The target is a DUF2141 domain-containing protein from Sphingomonadales.

Target sequence: MKRIARNHISLGMNISSSRASLASLAVVIASLGNPAVAEVVGADAAACSDPSAAAVRVHITGFKTGDGSVRVQAYGSNPADFLATGKWVRRVEVQLQGRRSLDVCLRLPHFGDYAVAVRHDANANRKSDWNDGGGFSRNPRLSLFHLKPAYADVAVTVSRDTPAIPIVMNYRQGFSIAPMRDAARR

Starting nanobody binder, numbered sequentially along the chain: QVQLQESGGGLVQAGGSLRLSCAASGRGFEGFIHGWFRQAPGTEREFVAAIEIIKGRKYYADSVKGRFTISIDKAKNTVYLQMNSLKPEDTAVYYCAAIDGDGFFGPDSYWGQGTQVTVSS

In silico complex, binder last:
């Protein structure tokens, strides 16, 4: 039985099997009368269902592990700000809590052009290191000596009708930087 | 804050040998991966070799495997490229590069200015 738990791990935010229960539908809830939809997490989650907000949903897949934290950042239209320290316009951080994919909303100051960057800090040290993963809007090809793509290769136009931006995580694998083959299945 | 300086380029006859040096200055060296790239006129820059400083792992492009050796002198913060059995097609500007463990959200890769290698037949 599936039950959507808001930001709650593990009990499913709440529930379990059974008994006066609960049903699956999820659940169940969908079931029964209710289909399941991927839950959007993070501090801006409500913005993606607010018709008065400028916002974009980001659909992130391919996490190497379910451990540690994920930082999602949007950068505005000035290419010189892209990946520059402190020059992001929005940042959302969430704990993975066992997930291998994640939907995050970013509330934005206005509609327009943005680049989205994702970092997975797999050992929770909040520093980039060779255990960390990275991903960018439009999923450019990365390499060990070209980890930071050009703004023009990653910029997306965000409007009210923009679908979720898909991002596949990349990790170092020896001297390559690429999505994990097994993680991409999840 | 890493600066890279290549040296050791020059003119050499086919079949000869040359050793390139890449001296690194600035922050600590041990967390880095260092590499060599080359670019001939009218071509894109291509990967040659890399070394992971801490573990000493090395990786080579197929075109140079068995002829080139990358190595490190940690005391001098210098990465070397020993090039043996040189061929005219090895003629290029050779660039040293380095990247530290902050790659995705830290500084970009660092690059030297390049050193010319010319192999005459």
């Amino acid at each position: 039985m599936k039950r959507i738990a808001r930001n709650h791990i593990s009990l499913g935010m709440n529930i379990s099997s059974s008994r006066a229960s609960l049903a699956s539908l999820a659940v169940v809830i969908a079931s029964l009368g209710n289909p399941a939809v991927a839950e959007v997490v993070g501090a801006d989650a409500a913005a993606c269902s607010d018709p008065s907000a400028a916002a974009v949903r980001v659909h992130i897949t391919g996490f190497k592990t379910g451990d540690g934290s994920v930082r999602v950042q949007a950068y505005g239209s000035n290419p010189a700000d892209f990946l520059a320290t402190g020059k992001w316009v929005r940042r959302v951080e969430v704990q993975l809590q066992g997930r291998r994919s994640l939907d995050v909303c970013l509330r934005l100051p206005h509609f327009g052009d943005y680049a989205v960057a994702v970092r997975h800090d797999a050992n929770a040290n909040r520093k980039s290191d060779w255990n960390d993963g990275g991903g960018f809007s439009r999923n450019p090809r990365l390499s060990l000596f070209h980890l930071k793509p050009a703004y023009a290769d990653v910029a997306v136009t965000v409007s009210r009708d923009t679908p979720a931006i898909p991002i596949v995580m990349n990790y170092r694998q020896g001297f390559s930087i690429a999505p994990m083959r097994d993680a991409a299945r999840r | 804050q890493v600066q890279l300086q290549e040296s050791g380029g020059g003119l050499v006859q086919a079949g000869g040998s040359l050793r390139l040096s890449c001296a690194a200055s600035g922050r600590g060296f041990e967390g880095f991966i260092h590499g060599w790239f080359r670019q001939a006129p009218g071509t894109e820059r291509e990967f040659v070799a890399a070394i992971e400083i801490i573990k000493g792992r090395k990786y080579y492009a197929d075109s140079v495997k068995g002829r080139f050796t990358i190595s490190i002198d940690k005391a001098k913060n210098t990465v070397y490229l020993q090039m043996n059995s040189l061929k005219p097609e090895d003629t290029a500007v050779y660039y040293c590069a380095a990247i530290d463990g902050d790659g995705f959200f830290g500084p970009d890769s660092y690059w030297g200015q390049g050193t010319q290698v010319t192999v005459s037949s």

All structures and binding effects here are computed, not measured.

Problem: Is it true that the binder mutation Ser109Val would leave binding unaffected?

Solution: No, predicted binding drops. Ser109, in CDR3, hydrogen-bonds to the backbone of target Phe145. Valine has no hydroxyl for that bond, which may explain the drop, but this variant cannot be placed reliably on the target.

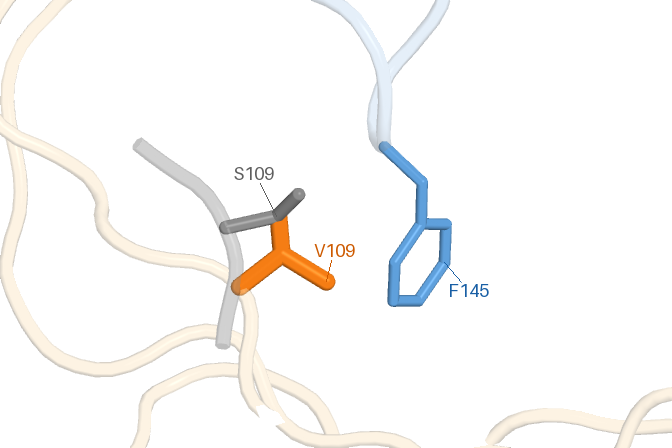
Ser109Val near target Phe145, with the old side chain gray, the new one orange and target residues blue. In every panel, a dashed line is a polar contact in that particular model; the text goes by what most predictions agree on, which may be fewer bonds.

Problem: Can you tell me whether Arg57Ser damages the interface?

Solution: No, it likely benefits binding. Arg57, in CDR2, puts a positive charge near target Arg172. Serine presumably relieves that repulsion, and it rests against target Phe175. This variant becomes the parent sequence.

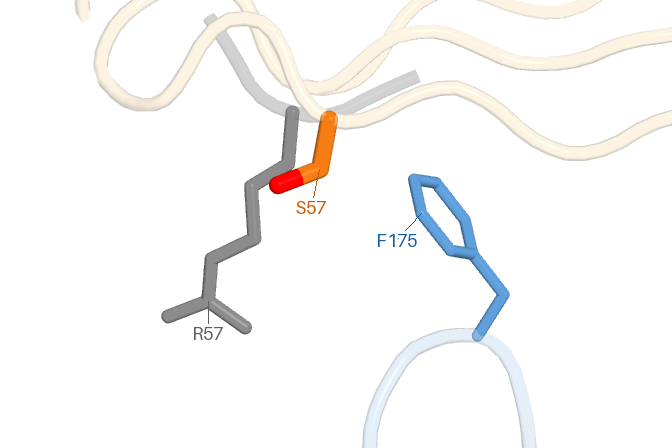
Arg57Ser beside target Phe175.

Problem: Is the Pro107Ser variant worth synthesizing for tighter binding?

Solution: Yes, the prediction favors it. In CDR3, proline only grazes target Lys148, and serine only grazes Leu147 and Lys148. Nearby, however, binder Phe105 gains target Gly133, Gly134 and Leu142, while binder Phe104 leaves Gly134 and Asn170. Removing proline's rigid ring may let the loop settle differently. Ser107 joins the parent sequence.

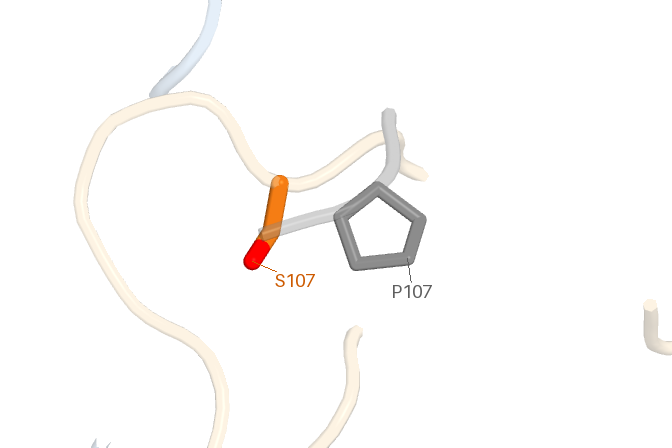
Pro107Ser, with the old binder overlaid on the new pose and no target residue close enough to draw.

Problem: Is Gly106Asp predicted to improve on the parent sequence?

Solution: No, they are roughly equal. Gly106, in CDR3, forms a backbone-to-backbone hydrogen bond with target Leu147. Aspartate bonds to target Ser128 instead, and neighboring contacts shift, so gains and losses may cancel. Glycine stays.

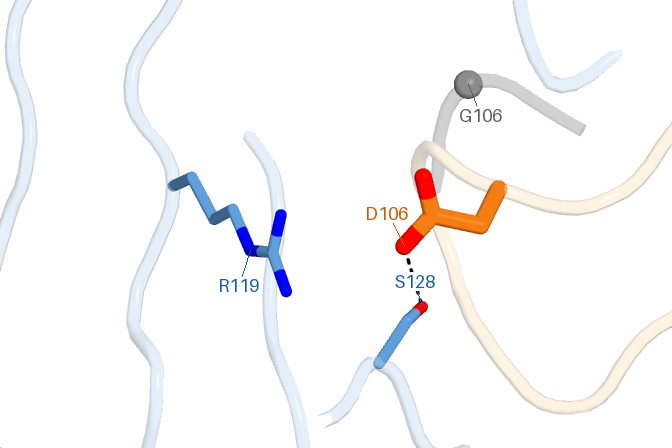
Gly106Asp with target Arg119 and Ser128, the old binder overlaid on the new pose.

Problem: Would Gly35Ala leave binding unaffected?

Solution: Yes, essentially, in the prediction. Alanine's methyl turns a glancing touch between this CDR1 position and target Phe145 into real packing, apparently too small an addition to matter. The mutation is not kept.

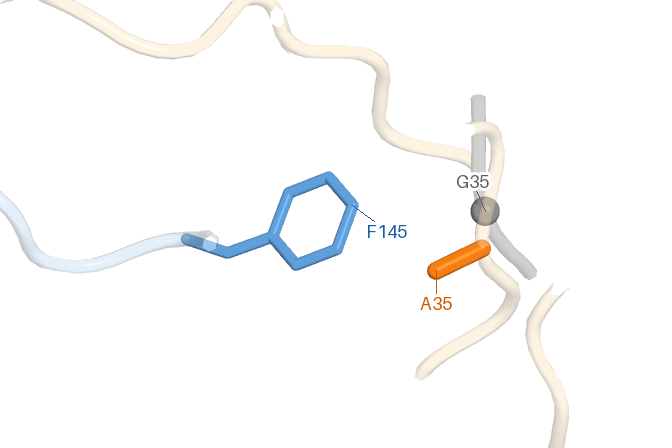
Gly35Ala beside target Phe145.

Problem: Does Ser107Tyr damage the interface?

Solution: Yes, binding likely suffers. Tyrosine lies against target Leu147 and Lys148, which serine only brushes, but binder Gly106 loses its backbone bond to Leu147. The ring may displace the loop, so serine stays.

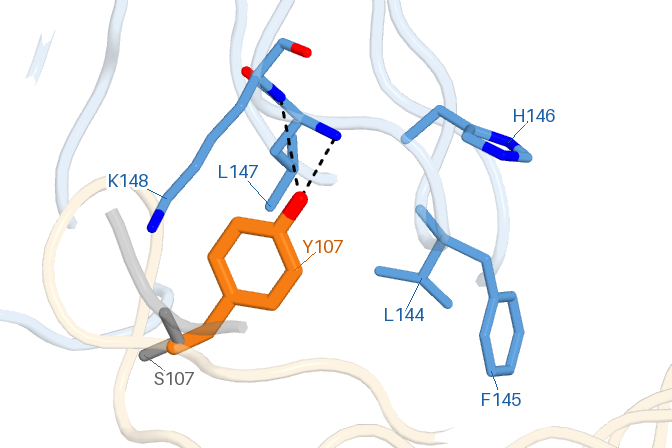
Ser107Tyr with target Leu144 through Lys148, the old binder overlaid on the new pose.

Problem: If my goal is tighter binding, is Gly106Arg worth making?

Solution: Probably not; predicted binding is unchanged. The backbone bond to target Leu147 disappears and arginine finds no lasting partner. Binder Phe104 gains target Gly134 and Leu142 amid other shifts, perhaps compensating. The parent sequence stands.

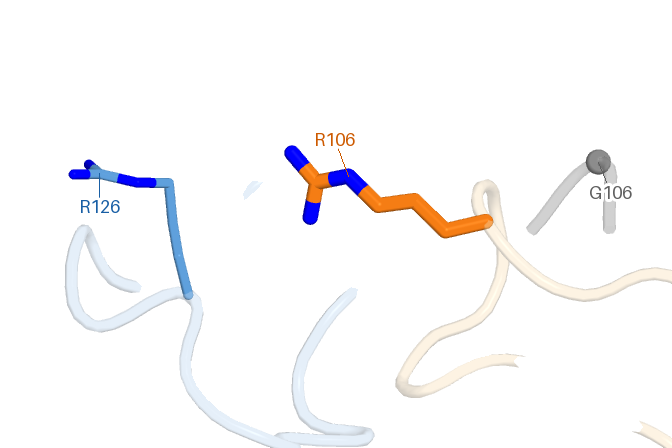
Gly106Arg with target Arg126, the old binder overlaid on the new pose.

Problem: Is Gly106Ile predicted to be an improvement?

Solution: No, it is a step backward and is dropped. Isoleucine loses the bond to target Leu147 and merely skims Lys148. Aspartate and arginine lose that bond too, so the difference may be that isoleucine brings no compensating contacts.

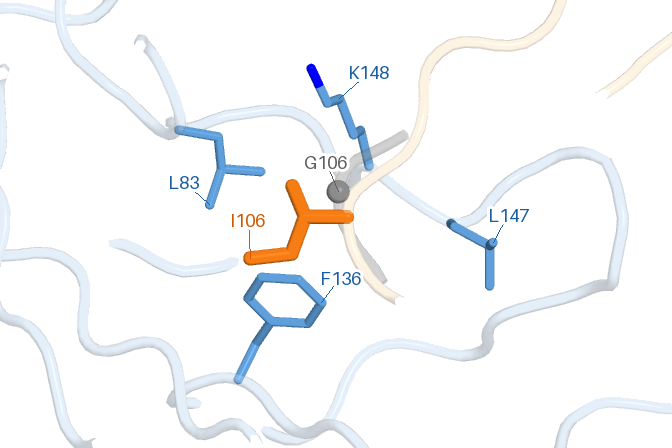
Gly106Ile with target Leu83, Phe136, Leu147 and Lys148.

Problem: Is it true that Gly103Ile would make no difference to binding?

Solution: No, computed binding falls. Glycine at this CDR3 position hardly reaches target Trp130, whereas isoleucine nestles against Trp130 and Leu147. But binder Phe105 loses target Gly133, Gly134 and Leu142, which probably outweighs the gains. Glycine stays.

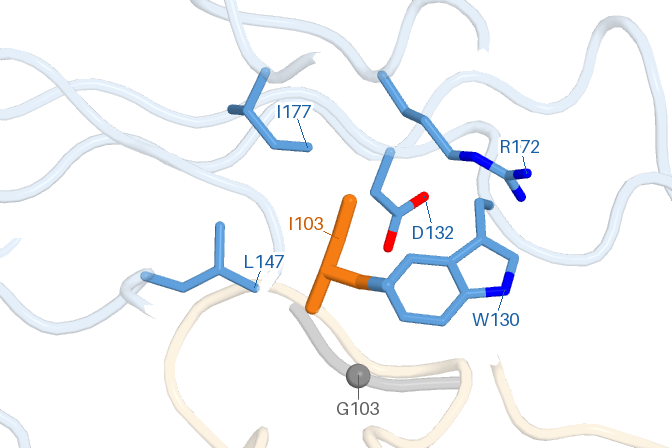
Gly103Ile with target Trp130, Asp132, Leu147, Arg172 and Ile177.

Problem: Would Phe104Tyr harm the interface?

Solution: No, binding likely holds. In the parent sequence, this CDR3 phenylalanine leans on target Arg119 and Asp132, while tyrosine only brushes Leu147. That packing seems dispensable, but the mutation offers no gain and is set aside.

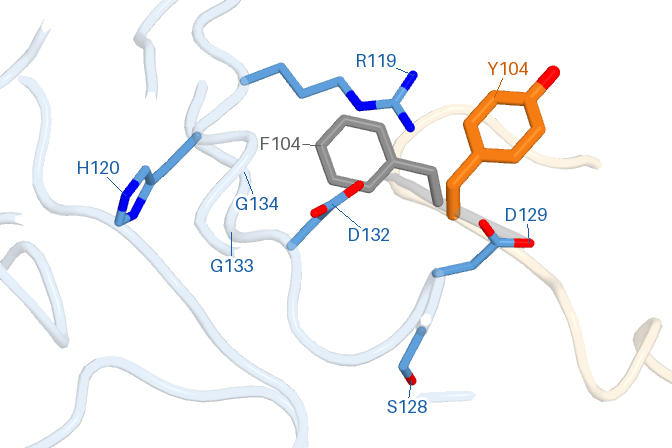
Phe104Tyr among target residues including Arg119, Asp129 and Asp132.

Problem: Is Ser57Tyr worth synthesizing for tighter binding?

Solution: Probably not; modelled binding looks unchanged. Tyrosine gives up serine's contact with target Phe175 and makes no stable replacement, suggesting that this contact matters little. Serine stays.

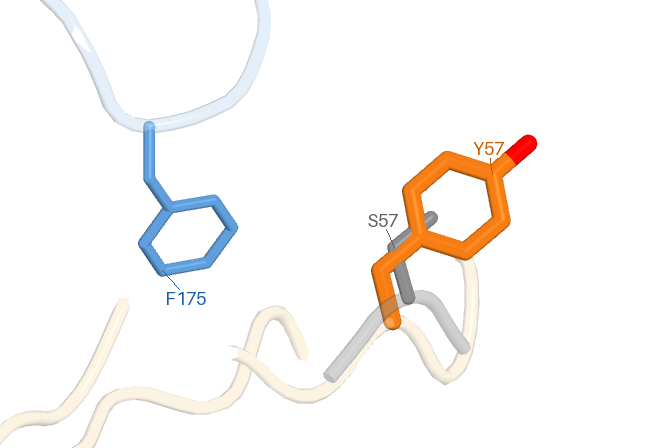
Ser57Tyr near target Phe175.

Problem: Is Ser107Trp predicted to improve on the parent sequence?

Solution: No, it is a setback and is discarded. Tryptophan reaches well beyond serine to meet target Leu83, Phe136 and Lys148, but binder Phe105 loses target Leu142, Leu147 and Asn170. As with tyrosine, bulk here seems to cost neighboring residues their hold.

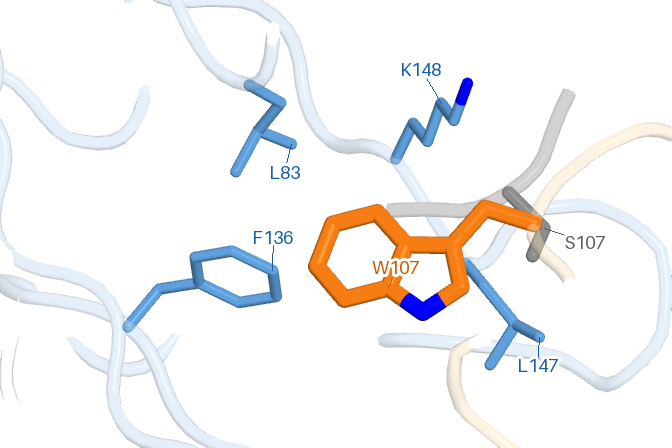
Ser107Trp with target Leu83, Phe136, Leu147 and Lys148.

Problem: Would Phe104His leave binding unaffected?

Solution: No, predicted binding rises, and His104 enters the parent sequence. Histidine trades phenylalanine's packing against target Arg119 and Asp132 for faint contact with Arg119 and Leu147. A smaller polar ring may suit these charged surroundings, but the contacts do not explain why it outperforms tyrosine.

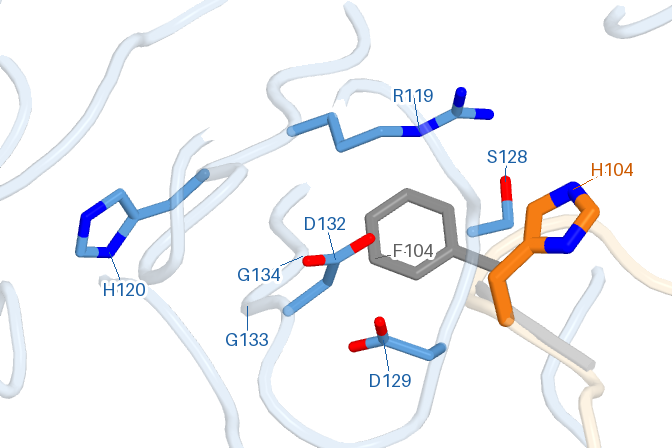
Phe104His among target residues including Arg119, Asp129 and Asp132.

Problem: Can you tell me whether Glu52Phe damages the interface?

Solution: Yes, binding likely weakens. Glu52, in CDR2, forms a salt bridge with target Arg172. Phenylalanine rests on target Phe175 instead, and that aromatic contact apparently cannot replace the charge pair. Glutamate stays.

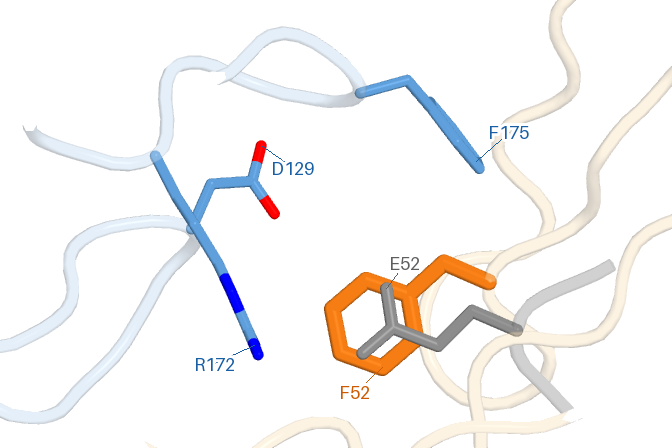
Glu52Phe with target Asp129, Arg172 and Phe175.

Problem: For tighter binding, is the Ser57Leu variant worth making?

Solution: Probably not; it is expected to bind about the same and is not kept. Like tyrosine, leucine loses touch with target Phe175 at no evident cost. This suggests that serine's advantage over arginine comes from removing the charge.

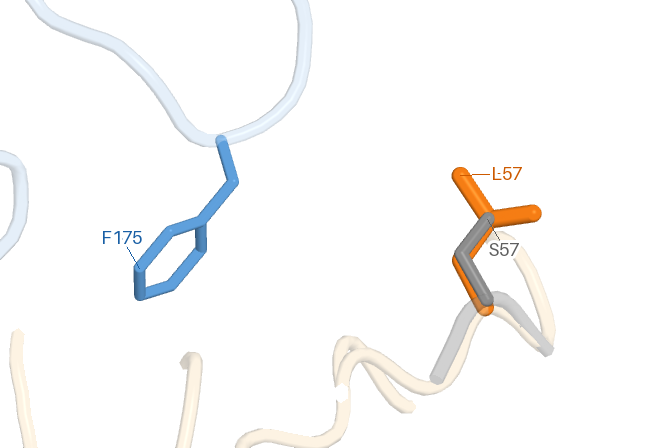
Ser57Leu near target Phe175.

Problem: Is Asp102Tyr predicted to be an improvement?

Solution: No, it is about level. Aspartate at this CDR3 position only skims target Asp129 and Trp130, and tyrosine adds just a light touch on Ser128. The position seems peripheral, and aspartate stays.

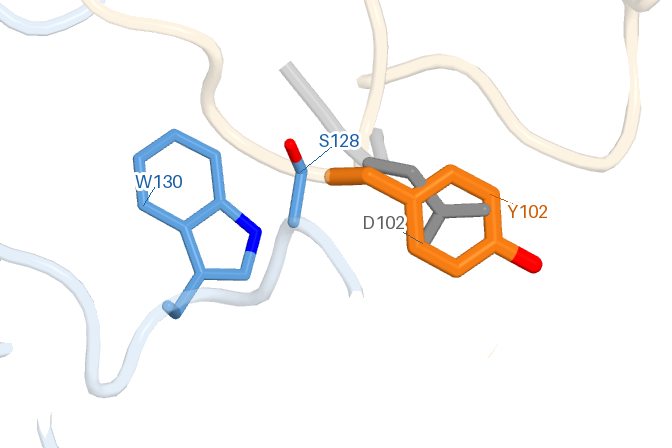
Asp102Tyr near target Ser128 and Trp130.

Problem: Is it true that Ile33Trp would leave binding unaffected?

Solution: No, predicted binding falls sharply. Ile33, in CDR1, sits against target Leu144 and Phe145. Tryptophan keeps both and adds Trp130, but binder Ser57 loses target Phe175 and binder Phe105 loses target Phe136. The large ring may wedge the surfaces apart, and isoleucine stays.

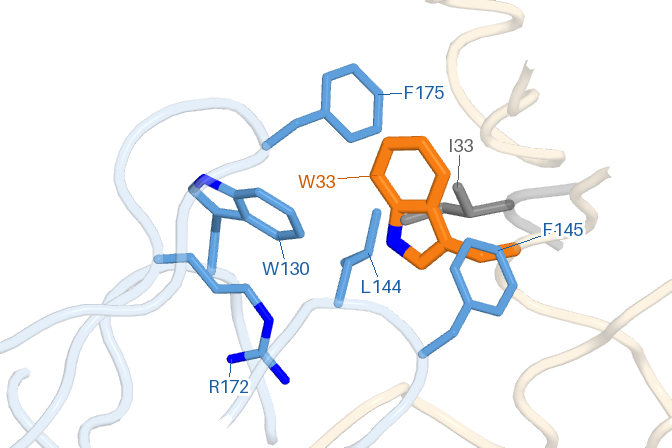
Ile33Trp with target Trp130, Leu144, Phe145, Arg172 and Phe175.

The best design carries Arg57Ser, Pro107Ser and Phe104His. It is predicted to bind far better than the starting nanobody, with a confidently modelled interface.

Final sequence: QVQLQESGGGLVQAGGSLRLSCAASGRGFEGFIHGWFRQAPGTEREFVAAIEIIKGSKYYADSVKGRFTISIDKAKNTVYLQMNSLKPEDTAVYYCAAIDGDGHFGSDSYWGQGTQVTVSS

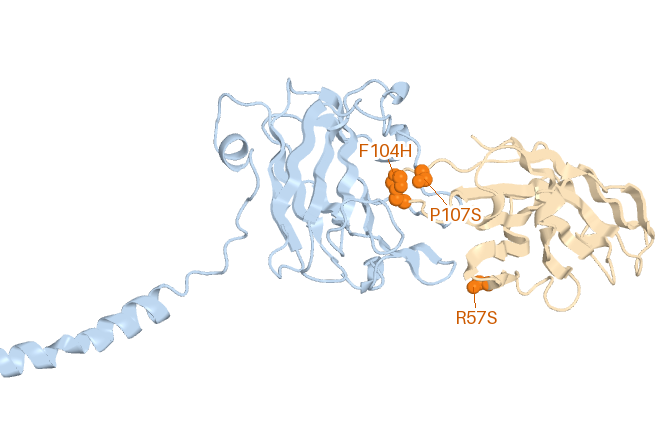
The whole final complex, with the target pale blue, the binder pale orange and the mutated side chains as orange spheres.

Against this target, the predictions favor a close hydrophobic fit. Binder Ile33, Phe37, Ala50, Ala97 and Ile99 surround target Phe145, while binder Ala50 and Tyr59 meet target Phe175. The ring of binder Phe105 lies in a broad site that includes target Gly133, Gly134, Phe136, Leu142, Leu147 and Ile177. Of these binder positions, only 33 is varied, and it prefers isoleucine to tryptophan.

Polar contacts frame that core. Binder Glu52 and Asp108 pair with target Arg172 and Lys148, binder Gly101 hydrogen-bonds to target Trp130, and binder Gly106 and Ser109 bond to the target backbone at Leu147 and Phe145. The predictions favor keeping the acid at 52 and the hydroxyl at 109, with an uncharged residue at 57, histidine at 104 and serine at 107. They argue against arginine at 57, isoleucine at 103 or 106, and large aromatics at 33 or 107, where extra contact comes with losses elsewhere in the interface.